# Mutating a minibinder against a Syntrophomonadaceae phosphoesterase

The starting design is an 80-residue minibinder that lays its second helix and second strand against a phosphoesterase from Syntrophomonadaceae. The structures and binding effects described here may be believable, but all are computed and none is measured.

Target sequence, possibly a single domain of the protein: MKIAVTGDTHGQVDKILKAIKKQQVDVIIFTGDYVRDARFLEEKLQLPVFSVAGNCDARGEEQQERQIELAQKKFFVTHGHRLYVKRGLQSLYYRAQEVEAQVAIFGHTHTPFCQEVEGIWLINPGSPTYPRGLNPKETYVIINVENNRIFPMVLSLN

Starting binder: MPIHLRNLTPEEVKERLEEAFEERGVDVEDLLRQVEFALAILKRVNKLTLIVNVDGRIFRFDFTKKGDKIRVDVYVRPRN

The predicted pose of the binder on its target:
Amino acid sequence: MKIAVTGDTHGQVDKILKAIKKQQVDVIIFTGDYVRDARFLEEKLQLPVFSVAGNCDARGEEQQERQIELAQKKFFVTHGHRLYVKRGLQSLYYRAQEVEAQVAIFGHTHTPFCQEVEGIWLINPGSPTYPRGLNPKETYVIINVENNRIFPMVLSLN
Amino acid sequence: MPIHLRNLTPEEVKERLEEAFEERGVDVEDLLRQVEFALAILKRVNKLTLIVNVDGRIFRFDFTKKGDKIRVDVYVRPRN
């Protein structure tokens, strides 16, 4: 199974649309900001998109935390703003541990992060259009799930 | 109360869940959108679990596909 992860597109989807199309993925996980961009990707790519609401999305447009089990791996997905991910990942990790997830996917920071911490993968795709940080890069993530193992990779759009 | 649906086509899954949620007075629009997502995923996989929060209540959907037929189990987490 091949999963594309993106979010924090903030209305600009052309680059990420083209990048994901080349990857030939099975499903897209979208971390919010904006949920309407996730709906656009779903329509144009004809692929299922699993989305959560970000801090810039309207109340009730989508759930802020969601869980899905794919290929026998449990994913916890949140934008991360309610777990204070700009200040550290401790709350995200504990929330993921509480729900027994193998993978926690978040956004909000516009900075990619991809590390296995104490048996849980913590993954932020960054932003494909509005990256932040000292040396910002337009990014997204591809996750391959094969033989009961998780292989995440951060990819640059340039 | 749990919902257990078995041996359904994809079209029957949507219809039967819509009926079950309407009978229980649950707002079906967001739940049916989640069901449509699940049905799209089931074209690629045989099993998935979704956790959905509607009106402060937590629903768990367990989908299993066997051949061209689908089993759905829906559970509601009780509030403390």
């Amino acid at each position: 199974m091949k999963i594309a992860v993106t979010g924090d597109t903030h209305g600009q989807v052309d680059k990420i649309l083209k990048a994901i199309k080349k990857q030939q993925v099975d499903v897209i996980i979208f971390t919010g900001d904006y949920v309407r961009d996730a709906r656009f990707l779903e329509e144009k790519l004809q692929l299922p998109v699993f989305s959560v609401a970000g801090n810039c999305d309207a109340r009730g447009e989508e759930q802020q935390e969601r869980q899905i089990e794919l290929a026998q791996k449990k994913f916890f997905v949140t934008h991360g703003h309610r777990l204070y991910v700009k200040r550290g990942l401790q709350s995200l990790y504990y929330r993921a541990q509480e729900v027994e997830a193998q993978v926690a996917i978040f956004g909000h920071t516009h900075t990619p992060f991809c590390q296995e911490v104490e048996g849980i993968w913590l993954i932020n795709p960054g932003s494909p259009t509005y990256p932040r940080g000292l040396n910002p890069k337009e990014t997204y993530v591809i996750i391959n799930v094969e033989n009961n193992r998780i292989f995440p990779m951060v990819l640059s759009l340039n | 109360m749990p919902i257990h649906l078995r041996n359904l086509t994809p079209e029957e899954v949507k219809e039967r869940l819509e009926e079950a949620f309407e009978e229980r007075g649950v707002d079906v629009e967001d739940l049916l959108r989640q069901v449509e997502f699940a049905l799209a995923i089931l074209k690629r996989v045989n099993k998935l679990t979704l956790i959905v929060n509607v009106d402060g209540r937590i629903f768990r959907f367990d989908f299993t596909k066997k051949g061209d037929k689908i089993r759905v189990d829906v559970y509601v987490r009780p509030r403390n």

On the binder's helix, F37, A40 and I41 cover a hydrophobic patch formed by target V27, P48, V49, F50 and I68. Around them, binder R33 makes a salt bridge with target E62, while binder Q34 and R44 hydrogen-bond to target R66 and D26. The binder's strand pairs with a target strand, through backbone hydrogen bonds from T49 and I51 to target E69 and Q67.

Each variant is built from and compared with the current lead, initially this design.

## Q34→N and V45→L

The variant carrying Q34→N and V45→L comes out ahead in the prediction and becomes the current lead. On the helix, the shorter amide keeps the hydrogen bond to target R66. In the following loop, leucine rests against target M1 as valine does. Either might fit its partner more neatly, but neither can be credited alone.

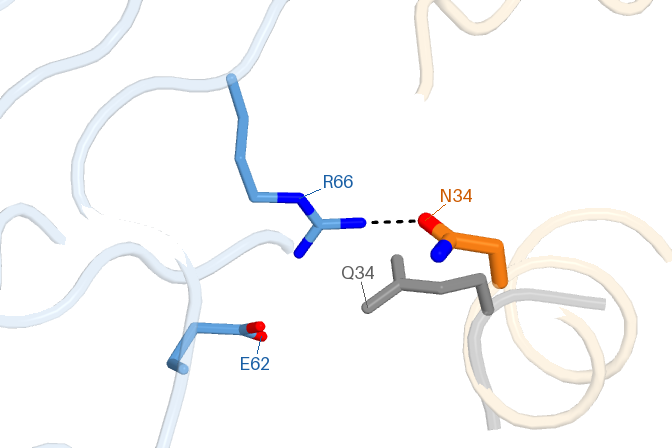
Q34→N near target E62 and R66, with the old side chain gray, the new one orange and target residues blue. These views use one predicted model apiece and draw its polar contacts as dashes; the discussion ignores those that don't recur across predictions.

## D30→F

D30→F falls far behind in the prediction and is dropped. This helix aspartate has no stable contact with the target, yet with phenylalanine the binder cannot be placed reliably. The contacts do not explain why.

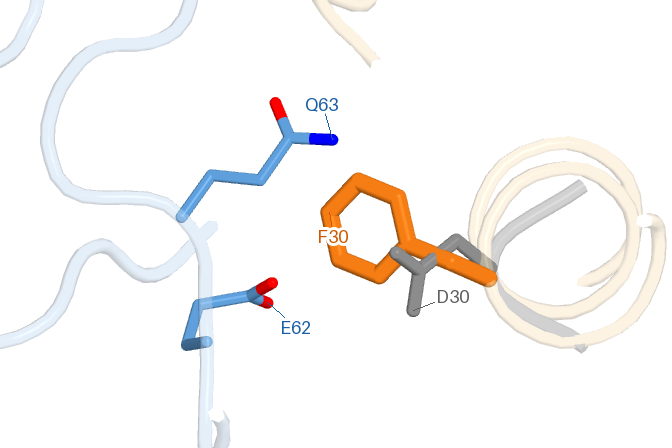
D30→F laid onto the earlier design's pose, with target E62 and Q63.

## A40→V

With A40→V, the design comes out far behind, so alanine stays. Its methyl group sits against target P48, and the valine variant has no dependable predicted pose. The helix probably lies too close to the proline to admit a branched side chain.

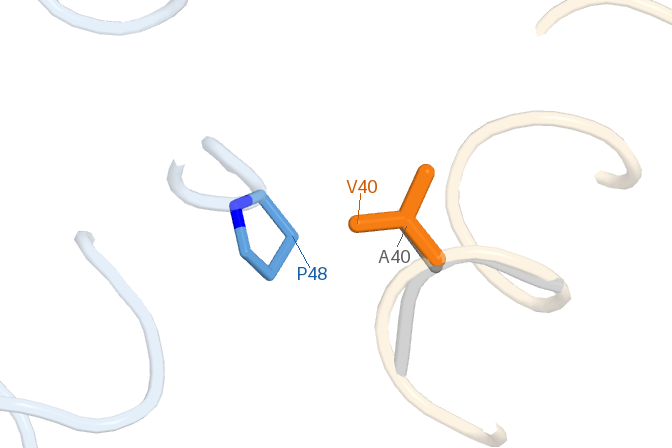
A40→V laid onto the earlier design's pose, with target P48.

## L50→K

The prediction puts L50→K far behind, and it is discarded. Leucine reaches from the strand to target I68, whereas lysine leaves the complex uncertain. Burying a charge against this nonpolar surface is likely to be costly.

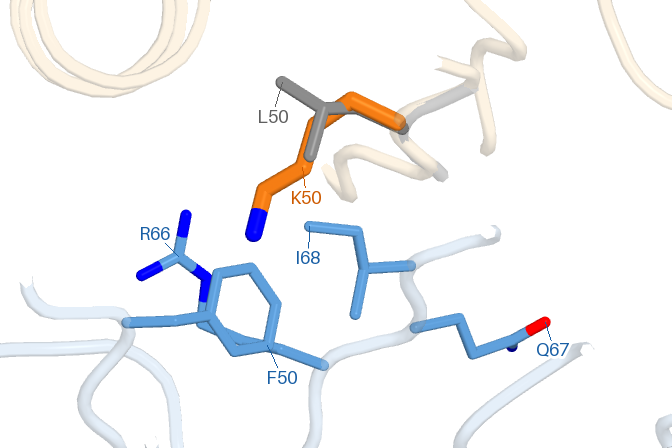
L50→K laid onto the earlier design's pose, with target F50, R66, Q67 and I68.

## L50→M and I51→Y

Together, L50→M and I51→Y come out behind, and neither is kept. In the current lead, L50 touches target I68, while I51 lies against target Q67 and pairs with its backbone. The variant has no trustworthy placement. Methionine's flexibility or tyrosine's bulk could unsettle the strand, but their effects cannot be separated.

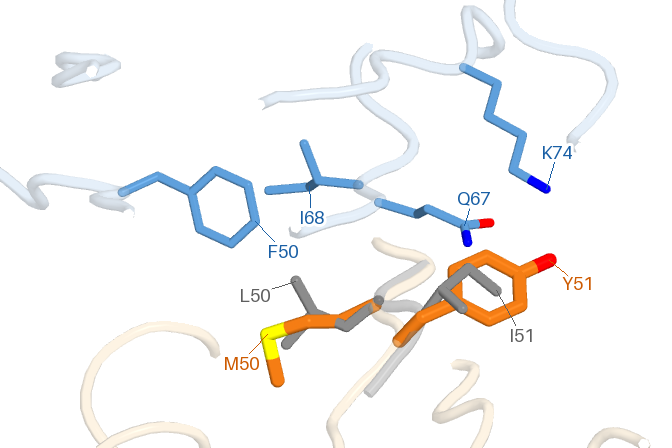
L50→M and I51→Y with target F50, Q67, I68 and K74.

## L48→N

L48→N lands far behind in the prediction and is set aside. This strand leucine only grazes target I68, E69 and L70, yet asparagine leaves no convincing pose. A polar amide may be poorly suited to the space beside the target's two aliphatic side chains.

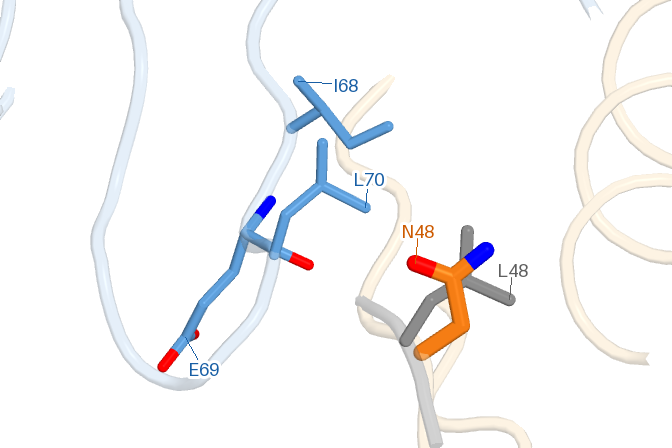
L48→N laid onto the earlier design's pose, with target I68, E69 and L70.

## R77→W

The R77→W variant comes out far behind, so arginine remains. This loop residue lies near target K74, another positive charge. Removing that repulsion might seem helpful, but with tryptophan the binder's position becomes uncertain, for reasons the contacts do not reveal.

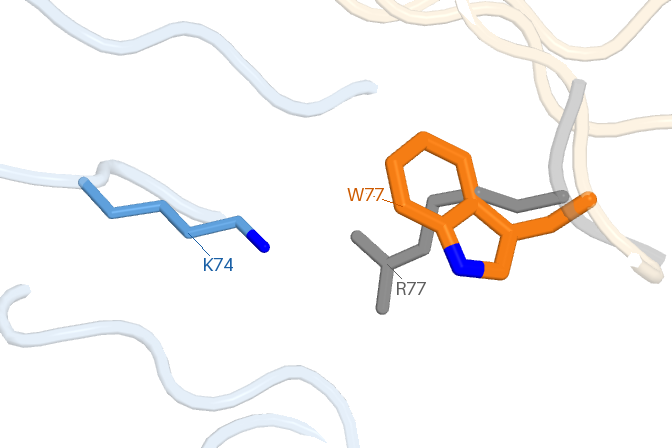
R77→W laid onto the earlier design's pose, with target K74.

## L48→V

L48→V moves ahead in the prediction and joins the current lead. Where leucine brushes the surface, valine settles against target I68, and binder I41 gains contact with target L70. Valine's compact, β-branched shape suits a strand and may let the neighboring helix fit more closely.

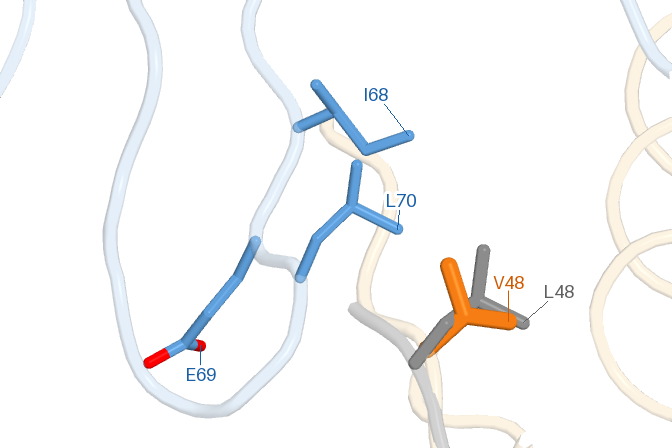
L48→V with target I68, E69 and L70.

## V48→H

V48→H leaves the design far behind, and valine is retained. The fit against target I68 gives way to an unreliable pose. Histidine is larger and more polar, and together with the asparagine result this suggests a preference for compact, nonpolar side chains.

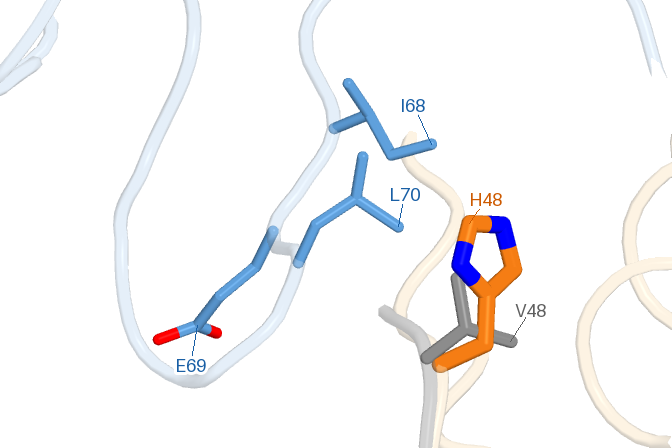
V48→H laid onto the earlier design's pose, with target I68, E69 and L70.

## D30→F

Made on the lead containing V48, D30→F comes out about level in the prediction and is not adopted. Phenylalanine now leans on target Q63, where aspartate has no lasting partner. A ring against a polar side chain may simply add little.

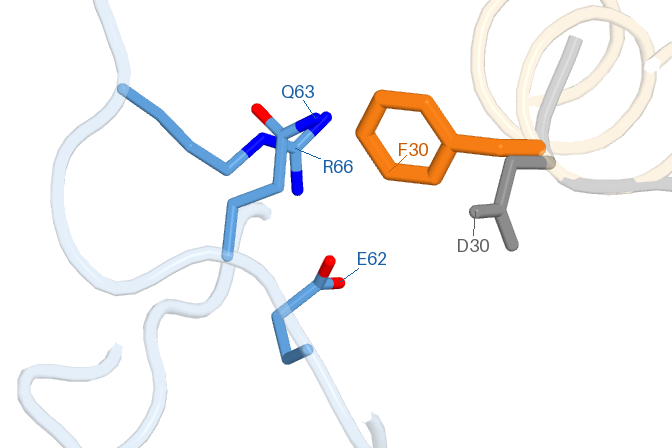
D30→F with target E62, Q63 and R66.

## I41→L and L50→V

Combining I41→L with L50→V puts the variant far behind, and both are dropped. On the helix, L41 still covers target V27 and P48 but loses target L70. On the strand, V50 gives up target I68 and merely skims target Q67. Binder V48 also loses target I68, although binder T49 gains a hydrogen bond to target E69. Thinner hydrophobic packing is the likely cause, with neither mutation isolated.

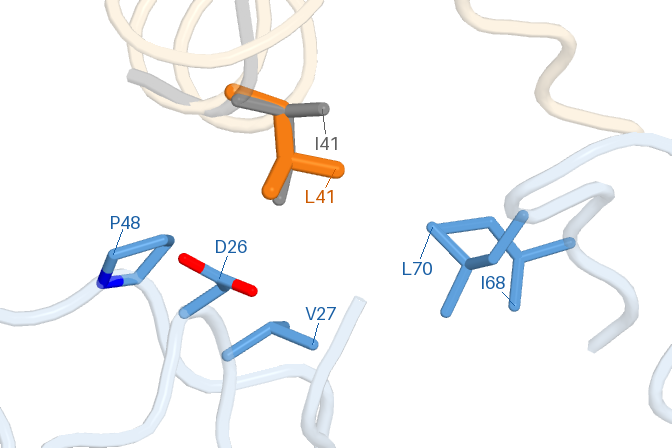
I41→L with target D26, V27, P48, I68 and L70.

## T49→I

T49→I comes out ahead in the prediction and is carried forward. Both residues pair with the backbone of target E69 and lie against that residue, so the contacts offer no clear explanation. Isoleucine keeps the branching that favors a strand and may better cover the glutamate's nonpolar stem.

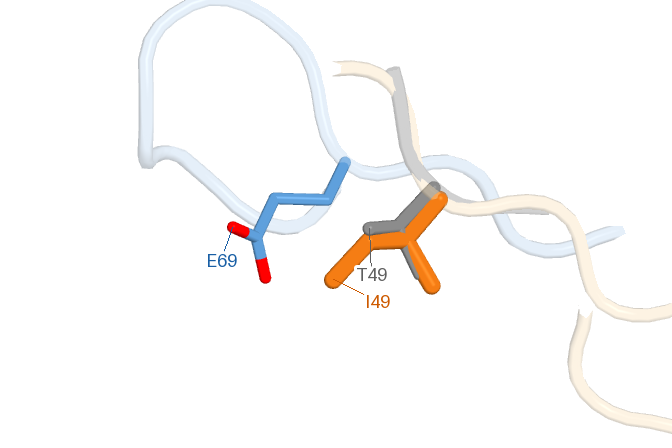
T49→I with target E69.

## N53→E

The prediction places N53→E behind, leaving the current lead unchanged. This strand asparagine only just reaches target Q63. Glutamate makes a backbone hydrogen bond with that residue, and binder R33 regains its salt bridge to target E62. These gains do not account for the result, though adding negative charge near an acidic target loop might.

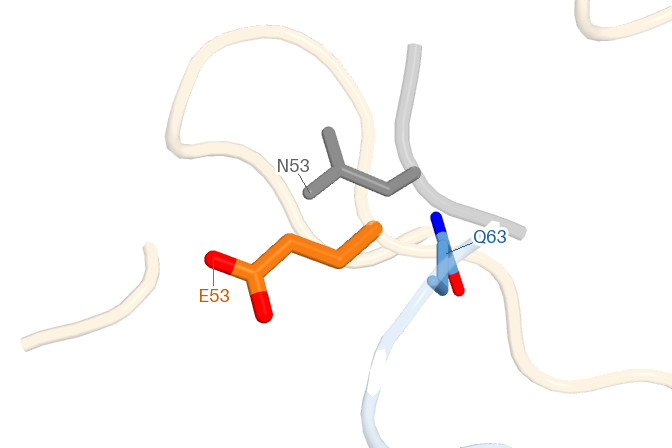
N53→E with target Q63.

## D30→F

On the lead that now includes I49, D30→F comes out behind, and aspartate stays. The ring again meets target Q63, a contact aspartate lacks. The same mutation thus ranges from level to far behind, depending on the surrounding sequence.

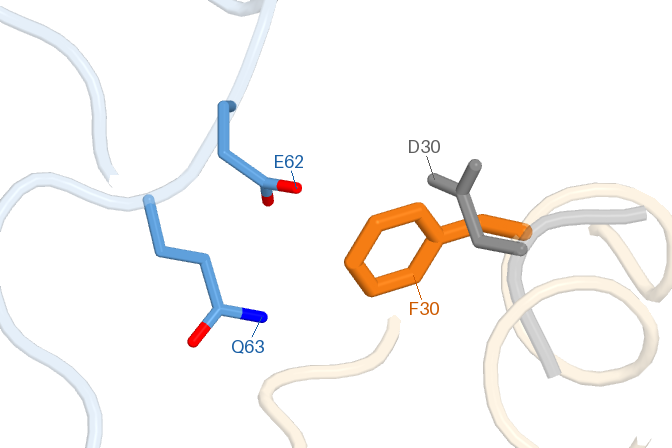
D30→F with target E62 and Q63.

## R33→N

R33→N ends up far behind in the prediction and is not kept. In the current lead, this helix arginine sits near the like charge of target R39, while asparagine makes no consistent contact. Arginine reaches target E62 in some related designs, so losing that option may outweigh any relief from repulsion.

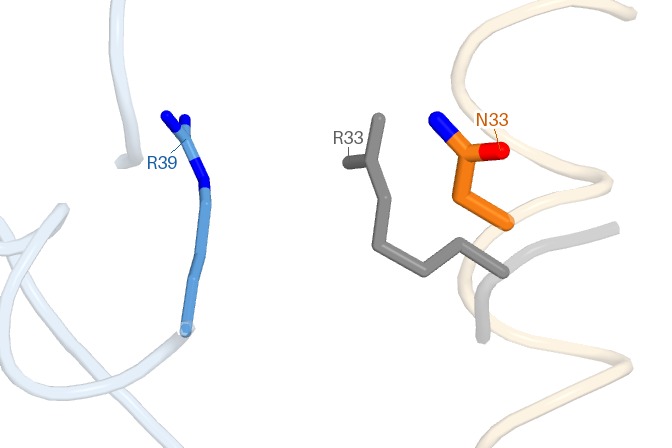
R33→N with target R39.

## I51→T

With I51→T, the variant comes out ahead in the prediction and becomes the current lead. Threonine preserves isoleucine's packing and backbone pairing with target Q67. It adds hydrogen bonds to target Q63 and the backbone of target Q67, plus a backbone hydrogen bond with target R66. Binder N53 and, on the third strand, I58 also settle against target Q63. A small branched residue with a hydroxyl appears to suit this polar edge.

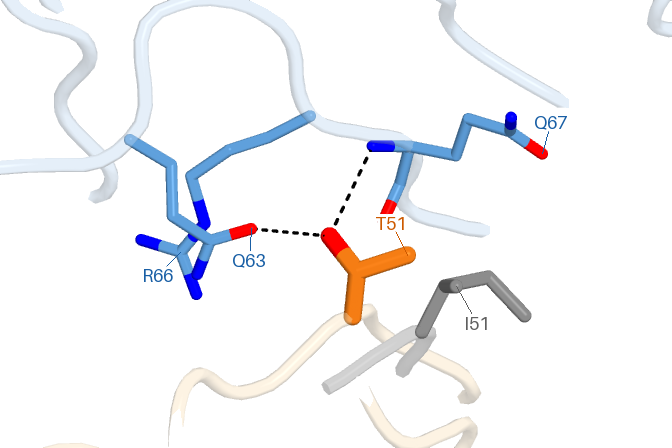
I51→T with target Q63, R66 and Q67.

## V48→I

V48→I falls behind in the prediction, so valine stays. Isoleucine keeps target I68 and also reaches target L70, but binder I41 and L45 both lose that leucine, and binder T51 loses its hydrogen bond to target Q63. The extra carbon seems to win a contact by displacing its neighbors.

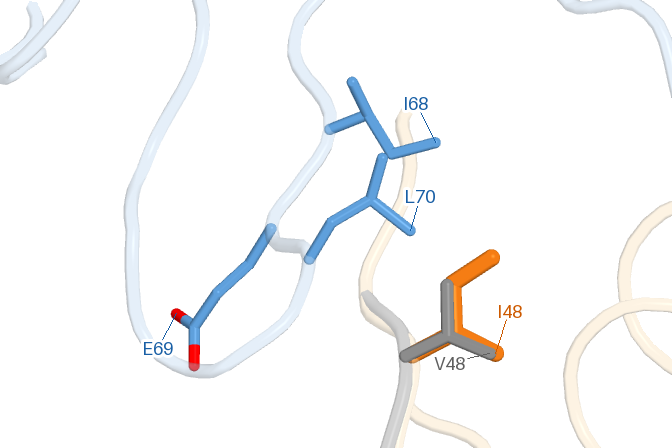
V48→I with target I68, E69 and L70.

## The resulting design

The best design carries Q34→N, V45→L, L48→V, T49→I and I51→T, and comes out far ahead of the start in the prediction. Its interface is modelled with confidence. It includes salt bridges from binder R33 and R44 to target E62 and D26, and hydrogen bonds from binder R77 and N80 to target Q67 and R95.

Final binder: MPIHLRNLTPEEVKERLEEAFEERGVDVEDLLRNVEFALAILKRLNKVILTVNVDGRIFRFDFTKKGDKIRVDVYVRPRN

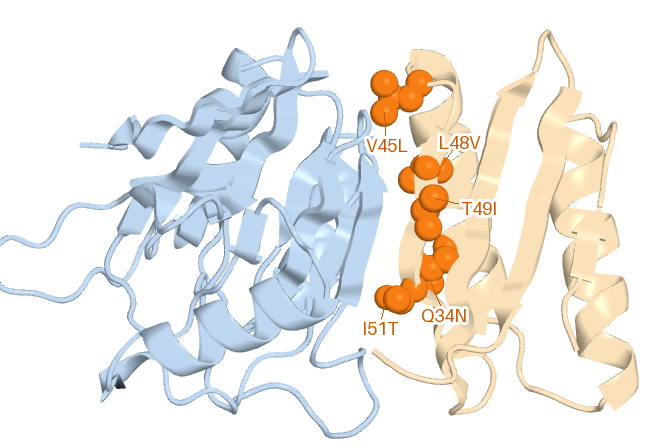
The whole final complex, with the target pale blue, the binder pale orange and side chains that differ from the start as orange spheres.

## What this target wants from a binder

The predictions favor a closely fitted hydrophobic center. Binder F37, never varied here, spans the target patch, with a small alanine at 40 against target P48. Aliphatic residues at binder positions 41, 45, 48 and 50 complete the cover around target I68 and L70. Valine fares best of those tried at 48, and leucine remains at 50.

Along the paired strand, the predictions favor β-branched residues: nonpolar isoleucine at binder 49 and hydrogen-bonding threonine at 51. At the rim, the favored design sets R33 and R44 opposite target acids and an amide at 34 beside target R66.

They disfavor extra bulk at binder 40, polar residues at 48, a positive charge at 50, glutamate at 53, and the tested replacements of R33 and R77. Phenylalanine at binder 30 brings no predicted benefit. A new contact is most promising when it leaves the neighboring packing and hydrogen bonds intact.